The target was an ArsR/SmtB family transcription factor from an unclassified Curtobacterium.

Target sequence: MSESSSEPAVLDIISGLGNVTRALIIRSLSGMATPRSADEIAETLNVSRDNAQEHIAVLAKLGVLTLTPAAGPTARPRYLVDTETLSRRLEQTRTYLLNQ

Starting antibody Fv, with heavy (H:) and light (L:) chains each numbered sequentially and target residues left unprefixed: VH: EVQLQESGPGLAKPSQTLSLTCSVTGSIRKYEVWNWIRKFPGNKLEYMGYISYDGDTYYNPSLKSQISITRDTSKNHYYLQLNSVTTEDTATYYCARLRNIPHPMDVWGTGTTVTVSS VL: DIVLTQSPASLPVSLGQRATISCRASKSYSEDGLIFLHWYQQKPGQPPKPLIYLVDALASGVPARFSGSGSGTDFTLNIHPVEEEDAATYYCQHFGGDGQTFGGGTKLEIK

Structure prediction before any mutation:
């Protein structure tokens, strides 16, 4: 059973992307030219800041979101999609589901 | 694949300026942050500072009067300058990439050791 | 800046046992619900490599016998079962707008 080493990572990505708000965050950010703050993401999706932050944290832990450096103590993080990581993890998921 | 290699003088004398180079091979991505870290004898690590894609810098407050981090984007080189060194600056110096801030520094150079002695 | 205090400084452990390493921060810090507390492993003759990020997430390629936990100011790295290749120095690190610092390190030794 050669697929056992990739299964936890695949199940994590399925769980992480299996949420409408998180999918909309990814889609919204992918259509934008510049990184967005949690507040800007919340405004774009018409959700509360706390709700957006919860979903952003899940995506950030998965490596799906890249965060730009914040300069100084009052700067807020800004997010964009790590398309290379997302594409790689989706390909791993495709391979796993097709039992390959 | 990104690879980093530090280079420096190996030996320095007290009061001199220490100059180190981090040479990067492979793809450089927008929003990456390039860090300098040193390891002292006794295995303590000290974060020294970074330079961002936009050229913004951060310096450890304990080093702020001595340190300068610069870059040459045409060569993919990152530079560390540390003024007025003492024997306390004897360390192995590393450069490291931070590709994604929520995540740790993922690619490190092999390090260059600098000994500061008379 | 946040000061990170690791304990113990040296940790001898037998193969197959549990190793527990503590990192205590001088104050709590979070941004957007994320705690930027990471763990690195440095084996002799190698540069540090990422082990755990954001308190409890495993870095790529890290086996499940490593785990992280904590909240507020108290954070823990666990290794169970300890294997021979785990002989290394472990560092916690804070990276955020309030500063970037490393803990003092914990040297894990196999008895």
């Amino acid at each position: 059973m050669s697929e056992s080493s990739s299964e936890p990572a695949v199940l994590d990505i399925i769980s992480g992307l299996g949420n409408v708000t998180r999918a909309l965050i990814i889609r919204s950010l992918s259509g934008m030219a510049t990184p967005r703050s949690a507040d800007e993401i919340a405004e774009t999706l018409n959700v509360s800041r706390d709700n957006a932050q919860e979903h952003i944290a899940v995506l950030a832990k998965l490596g799906v979101l890249t965060l730009t450096p914040a300069a100084g103590p009052t700067a807020r993080p800004r997010y964009l999609v790590d398309t290379e990581t997302l594409s790689r993890r989706l390909e791993q998921t495709r391979t796993y589901l097709l039992n390959q | 694949e990104v690879q980093l290699q530090e280079s420096g003088p190996g030996l320095a004398k007290p009061s001199q300026t220490l100059s180190l180079t981090c040479s990067v091979t492979g793809s450089i991505r927008k929003y990456e942050v390039w860090n300098w870290i040193r390891k002292f004898p006794g295995n303590k690590l000290e974060y020294m500072g970074y330079i961002s894609y936009d050229g913004d810098t951060y310096y450890n407050p304990s080093l702020k009067s001595q340190i300068s981090i610069t870059r040459d984007t045409s060569k993919n080189h990152y530079y560390l300058q540390l003024n007025s060194v003492t024997t306390e600056d004897t360390a192995t110096y590393y450069c490291a990439r931070l590709r994604n801030i929520p995540h740790p520094m993922d690619v490190w150079g092999t390090g260059t050791t600098v000994t500061v002695s008379s | 800046d946040i000061v990170l205090t690791q304990s113990p400084a040296s940790l001898p452990v037998s193969l197959g046992q549990r190793a527990t390493i503590s990192c205590r921060a001088s104050k709590s810090y979070s941004e957007d619900g994320l705690i930027f507390l990471h763990w690195y492993q440095q084996k002799p003759g190698q540069p540090p490599k990422p082990l755990i990020y954001l308190v409890d997430a495993l870095a790529s390629g890290v086996p499940a016998r490593f785990s992280g936990s904590g909240s507020g100011t108290d954070f823990t790295l666990n290794i169970h079962p300890v294997e021979e290749e785990d002989a290394a120095t472990y560092y916690c690190q804070h990276f955020g707008g309030d500063g970037q610092t490393f803990g003092g390190g914990t040297k894990l030794e196999i008895k």

All structures and binding effects here are model predictions, and experiments might show otherwise.

The first trial was L:D32->F in CDR-L1, where the aspartate hydrogen-bonded to Q53 and Y79 and formed a salt bridge with R76. Under this change, predicted binding was far worse. The complex could not be placed reliably, perhaps because a phenyl ring can supply none of those polar interactions.

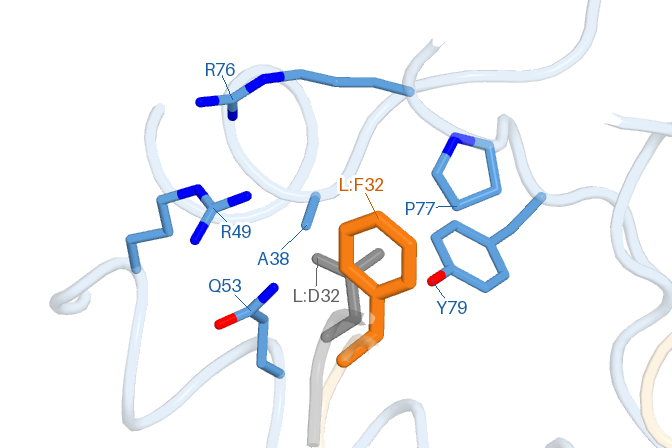
L:D32->F near Q53, R76 and Y79, with the old side chain gray, the new one orange and target residues blue. Throughout, dashed lines are the polar contacts of just the one model drawn; a bond that most other predictions lack is treated as absent in the text.

Next came H:R99->N, L:L34->I and L:D56->W. The arginine paired with D82 and E84, the leucine lay against A57, and the aspartate paired with K61. The predicted result was a much worse binder, with no dependable pose. Removing salt bridges on both chains may have been responsible.

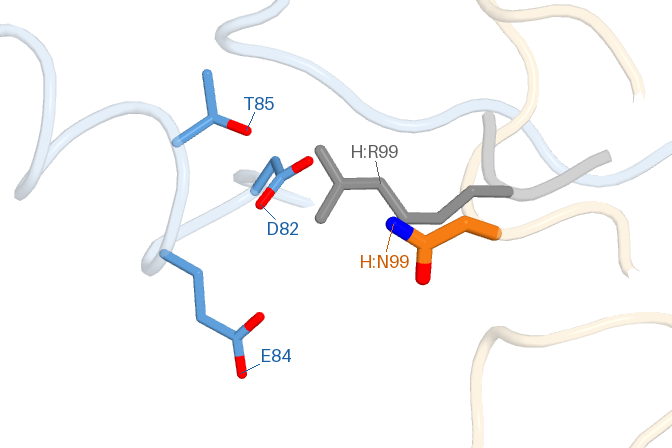
H:R99->N near D82, E84 and T85.

H:Y31->F, L:L54->Y and L:D56->L altered a tyrosine resting on P35, T68 and L80, and two CDR-L2 residues that met K61. Given these changes, the binder was expected to bind far more weakly. The pose was again uncertain. Both this trial and the previous one removed the acid facing K61, which suggested a role for it without isolating one.

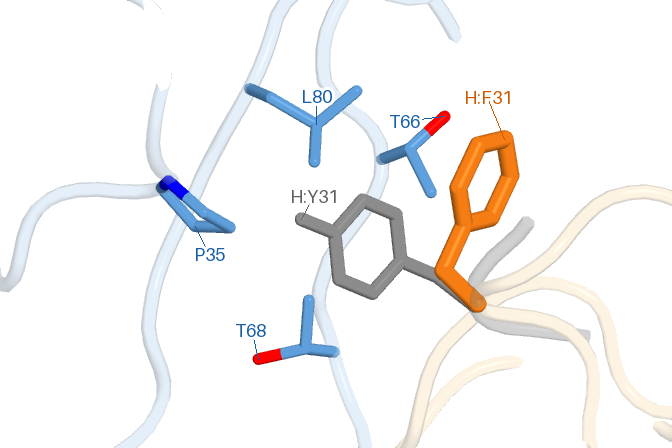
H:Y31->F laid onto the earlier pose, near P35, T68 and L80.

H:N100->Y replaced a CDR-H3 asparagine that hydrogen-bonded to the L65 backbone and leaned on T66. With it, the binder was predicted to bind less avidly. No trustworthy pose emerged, but a large ring plausibly fitted poorly where a small amide had approached the main chain.

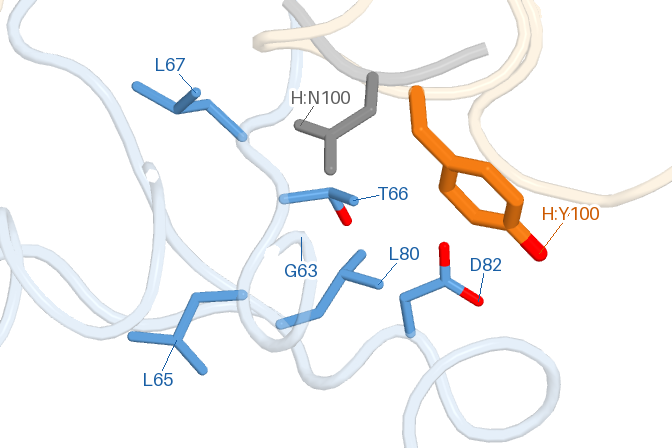
H:N100->Y near L65 and T66.

H:D56->H changed a CDR-H2 residue with no persistent target contact. Predicted binding was essentially unaffected. The histidine only grazed A71, and the change was not kept.

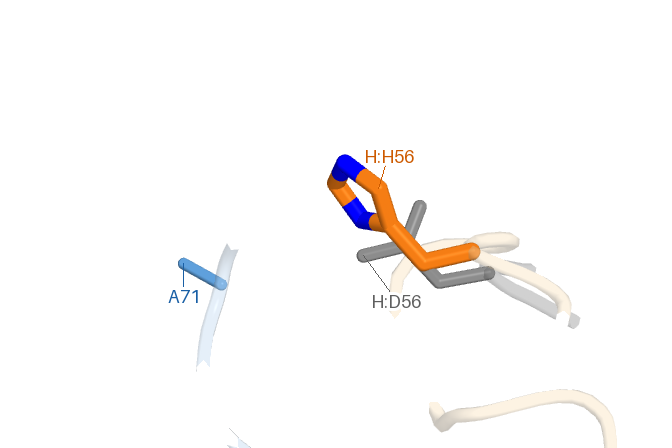
H:D56->H near A71.

L:G97->V added a side chain in CDR-L3, where the glycine brushed G72 and P73. The prediction was no real change in binding. Valine reached A70, apparently too peripheral a contact to matter, and glycine stayed.

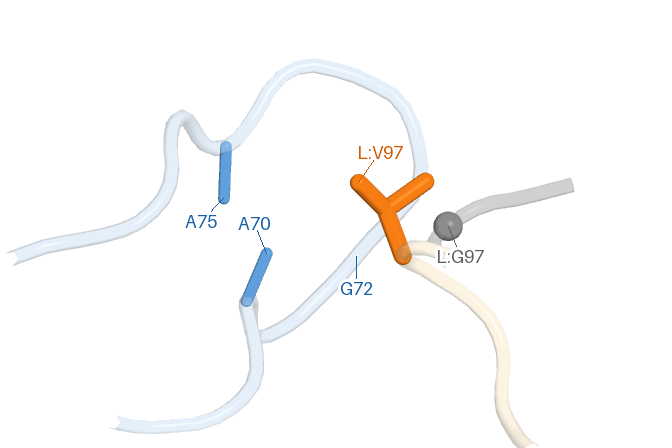
L:G97->V near A70 and G72.

H:Y31->L returned to the CDR-H1 tyrosine on P35, T68 and L80. So changed, the binder was expected to bind better, and it became the working design. Leucine lay against T66, L80 and D82. H:N100 traded its L65 hydrogen bond for one to D82, and H:R99 came near R88. The smaller side chain may have let the loops settle differently.

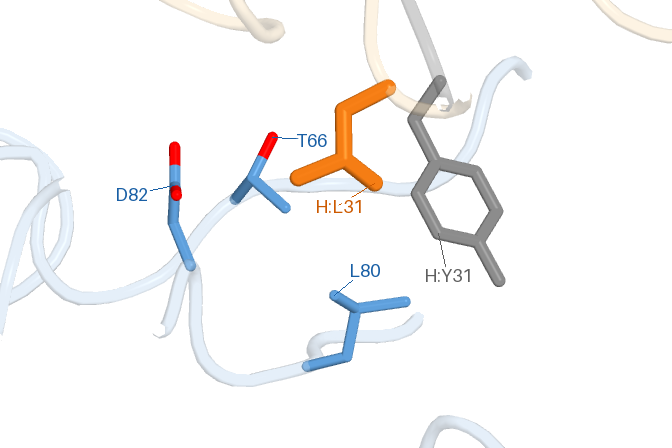
H:Y31->L near T66, L80 and D82, with the old binder laid onto the new pose.

The next trial combined H:R99->P, H:I101->M and L:L34->I. The arginine now sat by the like-charged R88, H:I101 made backbone hydrogen bonds to T66 and L67 while covering L67 and P69, and L:L34 touched A57. The variant was predicted to bind more avidly, and all three changes were carried forward. Methionine and isoleucine preserved the old contacts, while proline made no lasting ones. Relief of charge repulsion was a plausible reason, though no change was tested alone.

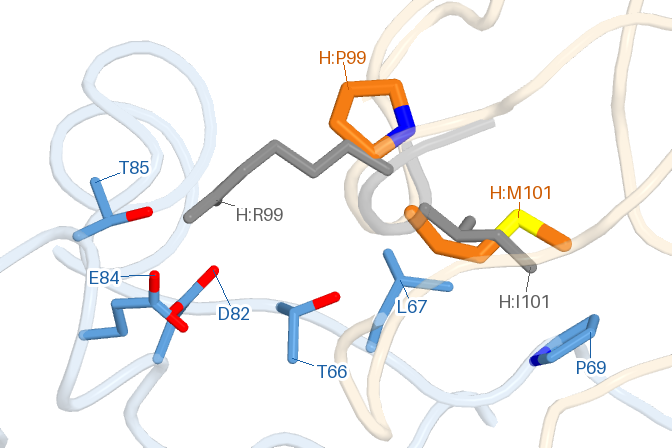
H:I101->M and H:R99->P near T66, L67, P69, D82 and E84.

H:P102->L altered the CDR-H3 proline resting on A60 and L67. Under this change, predicted binding improved, and it joined the working design. Leucine kept those partners and added L65 and T66. The pose shifted, bringing H:V33 and H:Y50 onto P69, although H:M101 lost its backbone bond to L67. The longer side chain probably filled this largely nonpolar patch more fully.

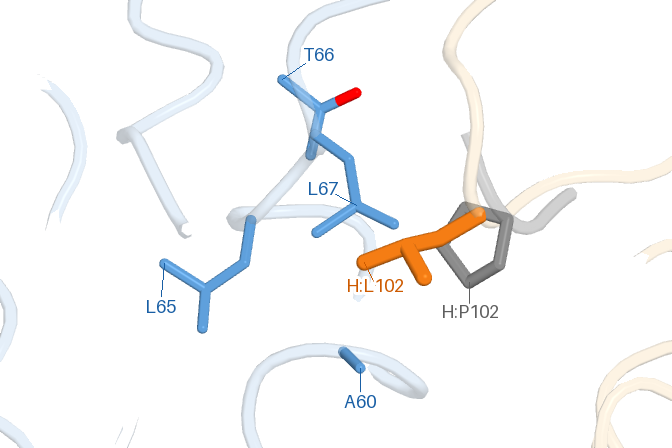
H:P102->L near A60, L65, T66 and L67.

L:A57->V enlarged a CDR-L2 residue touching K61. Computed binding came out about the same, so alanine stayed. Valine still met K61 while L:Y53 lost its packing there, so the extra bulk seemed to bring no net benefit.

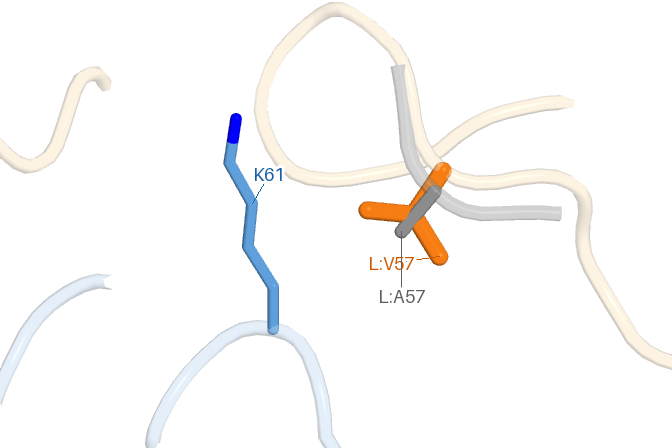
L:A57->V near K61.

H:S52->D, H:Y58->L and H:P99->K came together. The serine touched P69, the tyrosine lay on P73, and the proline had no regular partner. This binder was expected to bind far more weakly. Both CDR-H2 contacts vanished, lysine put a positive charge back near R88, and H:R29 lost its salt bridge to D82. Any of these could have contributed.

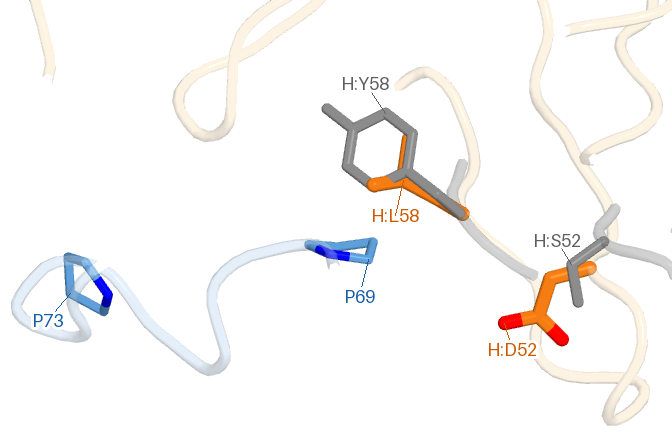
H:S52->D and H:Y58->L near P69 and P73.

Then came H:Y50->S, L:G33->F and L:G96->S. The tyrosine hydrogen-bonded to the P69 backbone and covered P69 and P73, L:G33 had no stable contact, and L:G96 skimmed P73 and T74. The variant was predicted to bind less avidly. H:S50 met only A71, L:F33 reached D50, Q53 and E54, and L:S96 grazed P73. A phenyl ring among polar residues was probably poor compensation for losing an aromatic against the prolines.

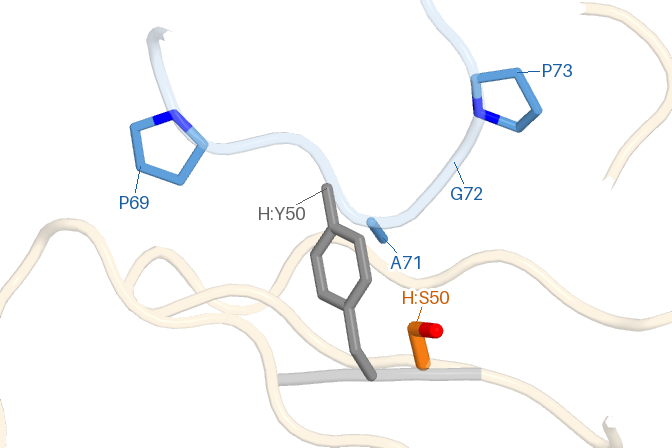
H:Y50->S near P69, A71 and P73.

H:L102->V, L:I34->P and L:G97->A changed the leucine on A60 and L65 through L67, the isoleucine on A57 and Y79, and a glycine at the edge of P73 and T74. Under these changes, predicted binding was far worse. Valine retained only T66 and L67, proline lost Y79, and alanine made only glancing contacts. L:D32 also lost its hydrogen bond to Y79. Shortening both hydrophobic side chains may have loosened the middle of the interface.

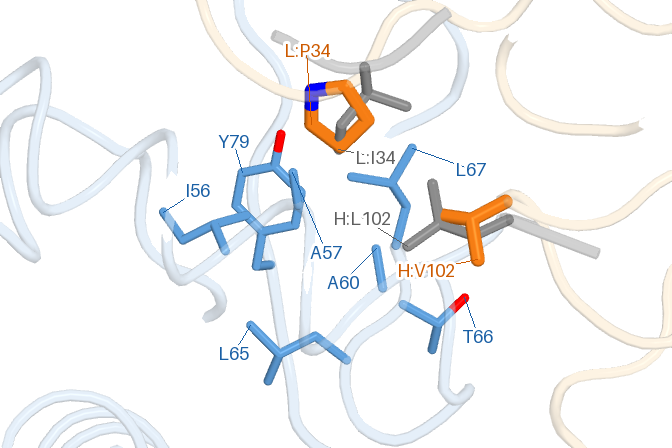
H:L102->V and L:I34->P near A57, A60, L67 and Y79.

H:W34->L replaced a CDR-H1 tryptophan that made no sustained contact with the target. The prediction was a better binder, and the change was kept. Leucine did not engage the target either, but H:L31 regained L80 and H:N100 its bond to the L65 backbone, while some other packing was lost. The contacts did not clearly explain the gain, which may have come from repositioned loops.

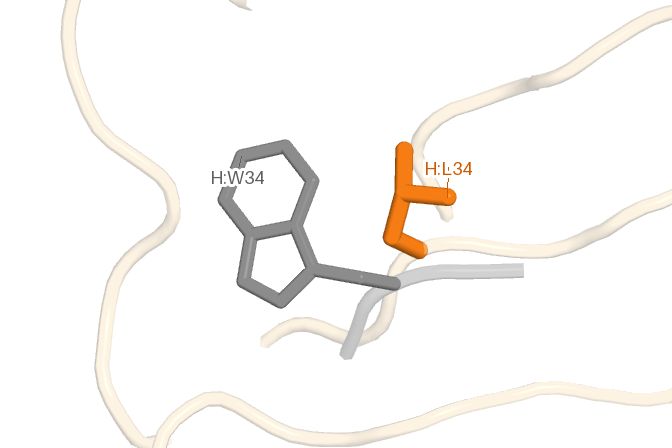
H:W34->L, with no target residue close enough to be drawn.

L:E31->Y changed the CDR-L1 glutamate that paired with R76 and touched P77. Given this change, the binder was expected to bind far more weakly. Tyrosine met L67, P77 and Y79 and hydrogen-bonded to the P77 backbone, but the salt bridge was gone and H:Y50 came off P69 and P73. The new packing apparently could not offset those losses.

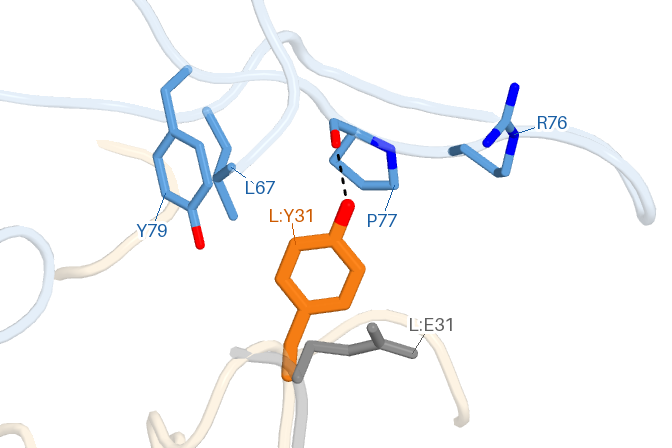
L:E31->Y near L67, R76, P77 and Y79.

H:Y50->R, H:L102->V and L:G33->P altered the tyrosine on P69 and P73, the leucine now spanning A60, T66, L67 and Y79, and a glycine just reaching Q53. This variant was predicted to bind much less avidly. Arginine scarcely reached P69, valine gave up A60 and Y79, and proline only brushed Q53 and A57. Lost packing at both heavy-chain positions was a likely cause, though neither was isolated.

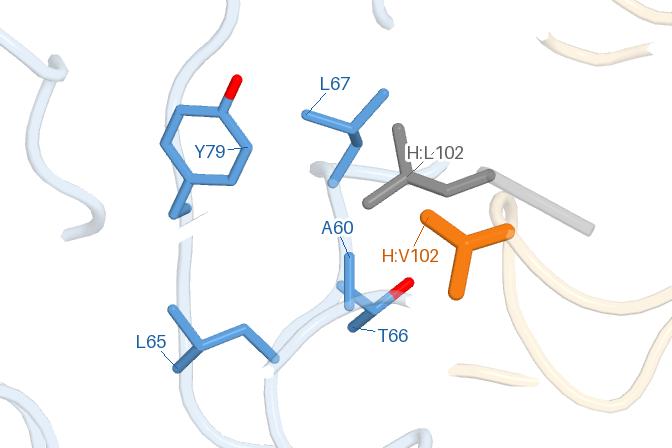
H:L102->V near A60, T66, L67 and Y79.

L:Q100->V replaced a CDR-L3 glutamine lying against P73. Predicted binding was about unchanged, and glutamine stayed. Valine made the same contact, suggesting that the amide was dispensable.

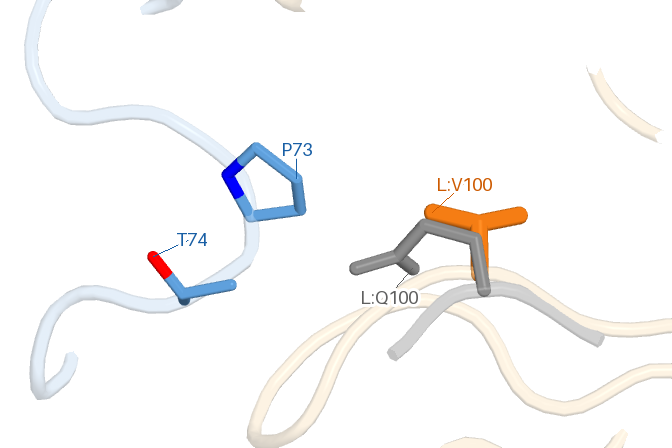
L:Q100->V near P73 and T74.

The best design overall carried H:Y31->L, H:W34->L, H:R99->P, H:I101->M, H:P102->L and L:L34->I. It was predicted to bind far better than the start, with a confidently modelled interface.

Final sequence: VH: EVQLQESGPGLAKPSQTLSLTCSVTGSIRKLEVLNWIRKFPGNKLEYMGYISYDGDTYYNPSLKSQISITRDTSKNHYYLQLNSVTTEDTATYYCARLPNMLHPMDVWGTGTTVTVSS VL: DIVLTQSPASLPVSLGQRATISCRASKSYSEDGIIFLHWYQQKPGQPPKPLIYLVDALASGVPARFSGSGSGTDFTLNIHPVEEEDAATYYCQHFGGDGQTFGGGTKLEIK

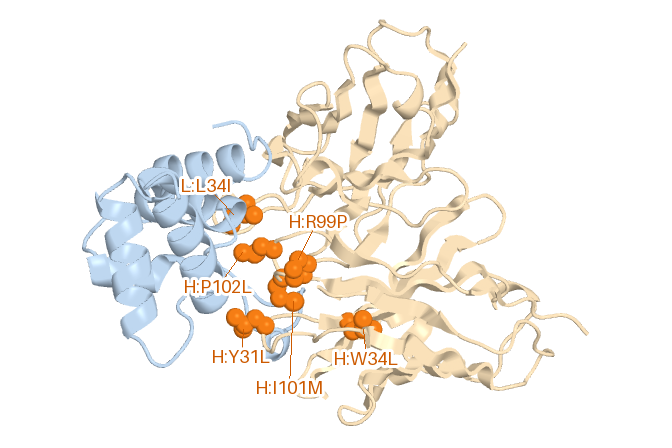
The whole final complex, with the target pale blue, the binder pale orange and side chains that differ from the start as orange spheres.

The predictions favored a hydrophobic centre on the target's L65 to P69 stretch and neighbouring A60. That meant leucine at H:102, methionine or isoleucine at H:101, and a small amide at H:100 to bond with the backbone. Leucine suited H:31 beside L80 and, indirectly, H:34. The best design also kept tyrosines at H:50 and H:58 against the target's prolines, and an aliphatic residue at L:34 on A57 and Y79.

Around this centre, the favored designs kept complementary polar partners: L:E31 for R76, L:D32 for Q53 and Y79, L:D56 for K61, and H:R29 for D82 and E84. The predictions argued against aromatic rings at L:31, L:32 or H:100 and, less certainly because those changes came in groups, against shortening H:102, replacing H:Y50 or returning a positive charge to H:99 near R88. The substitutions tried singly at H:56, L:57, L:97 and L:100 made little predicted difference.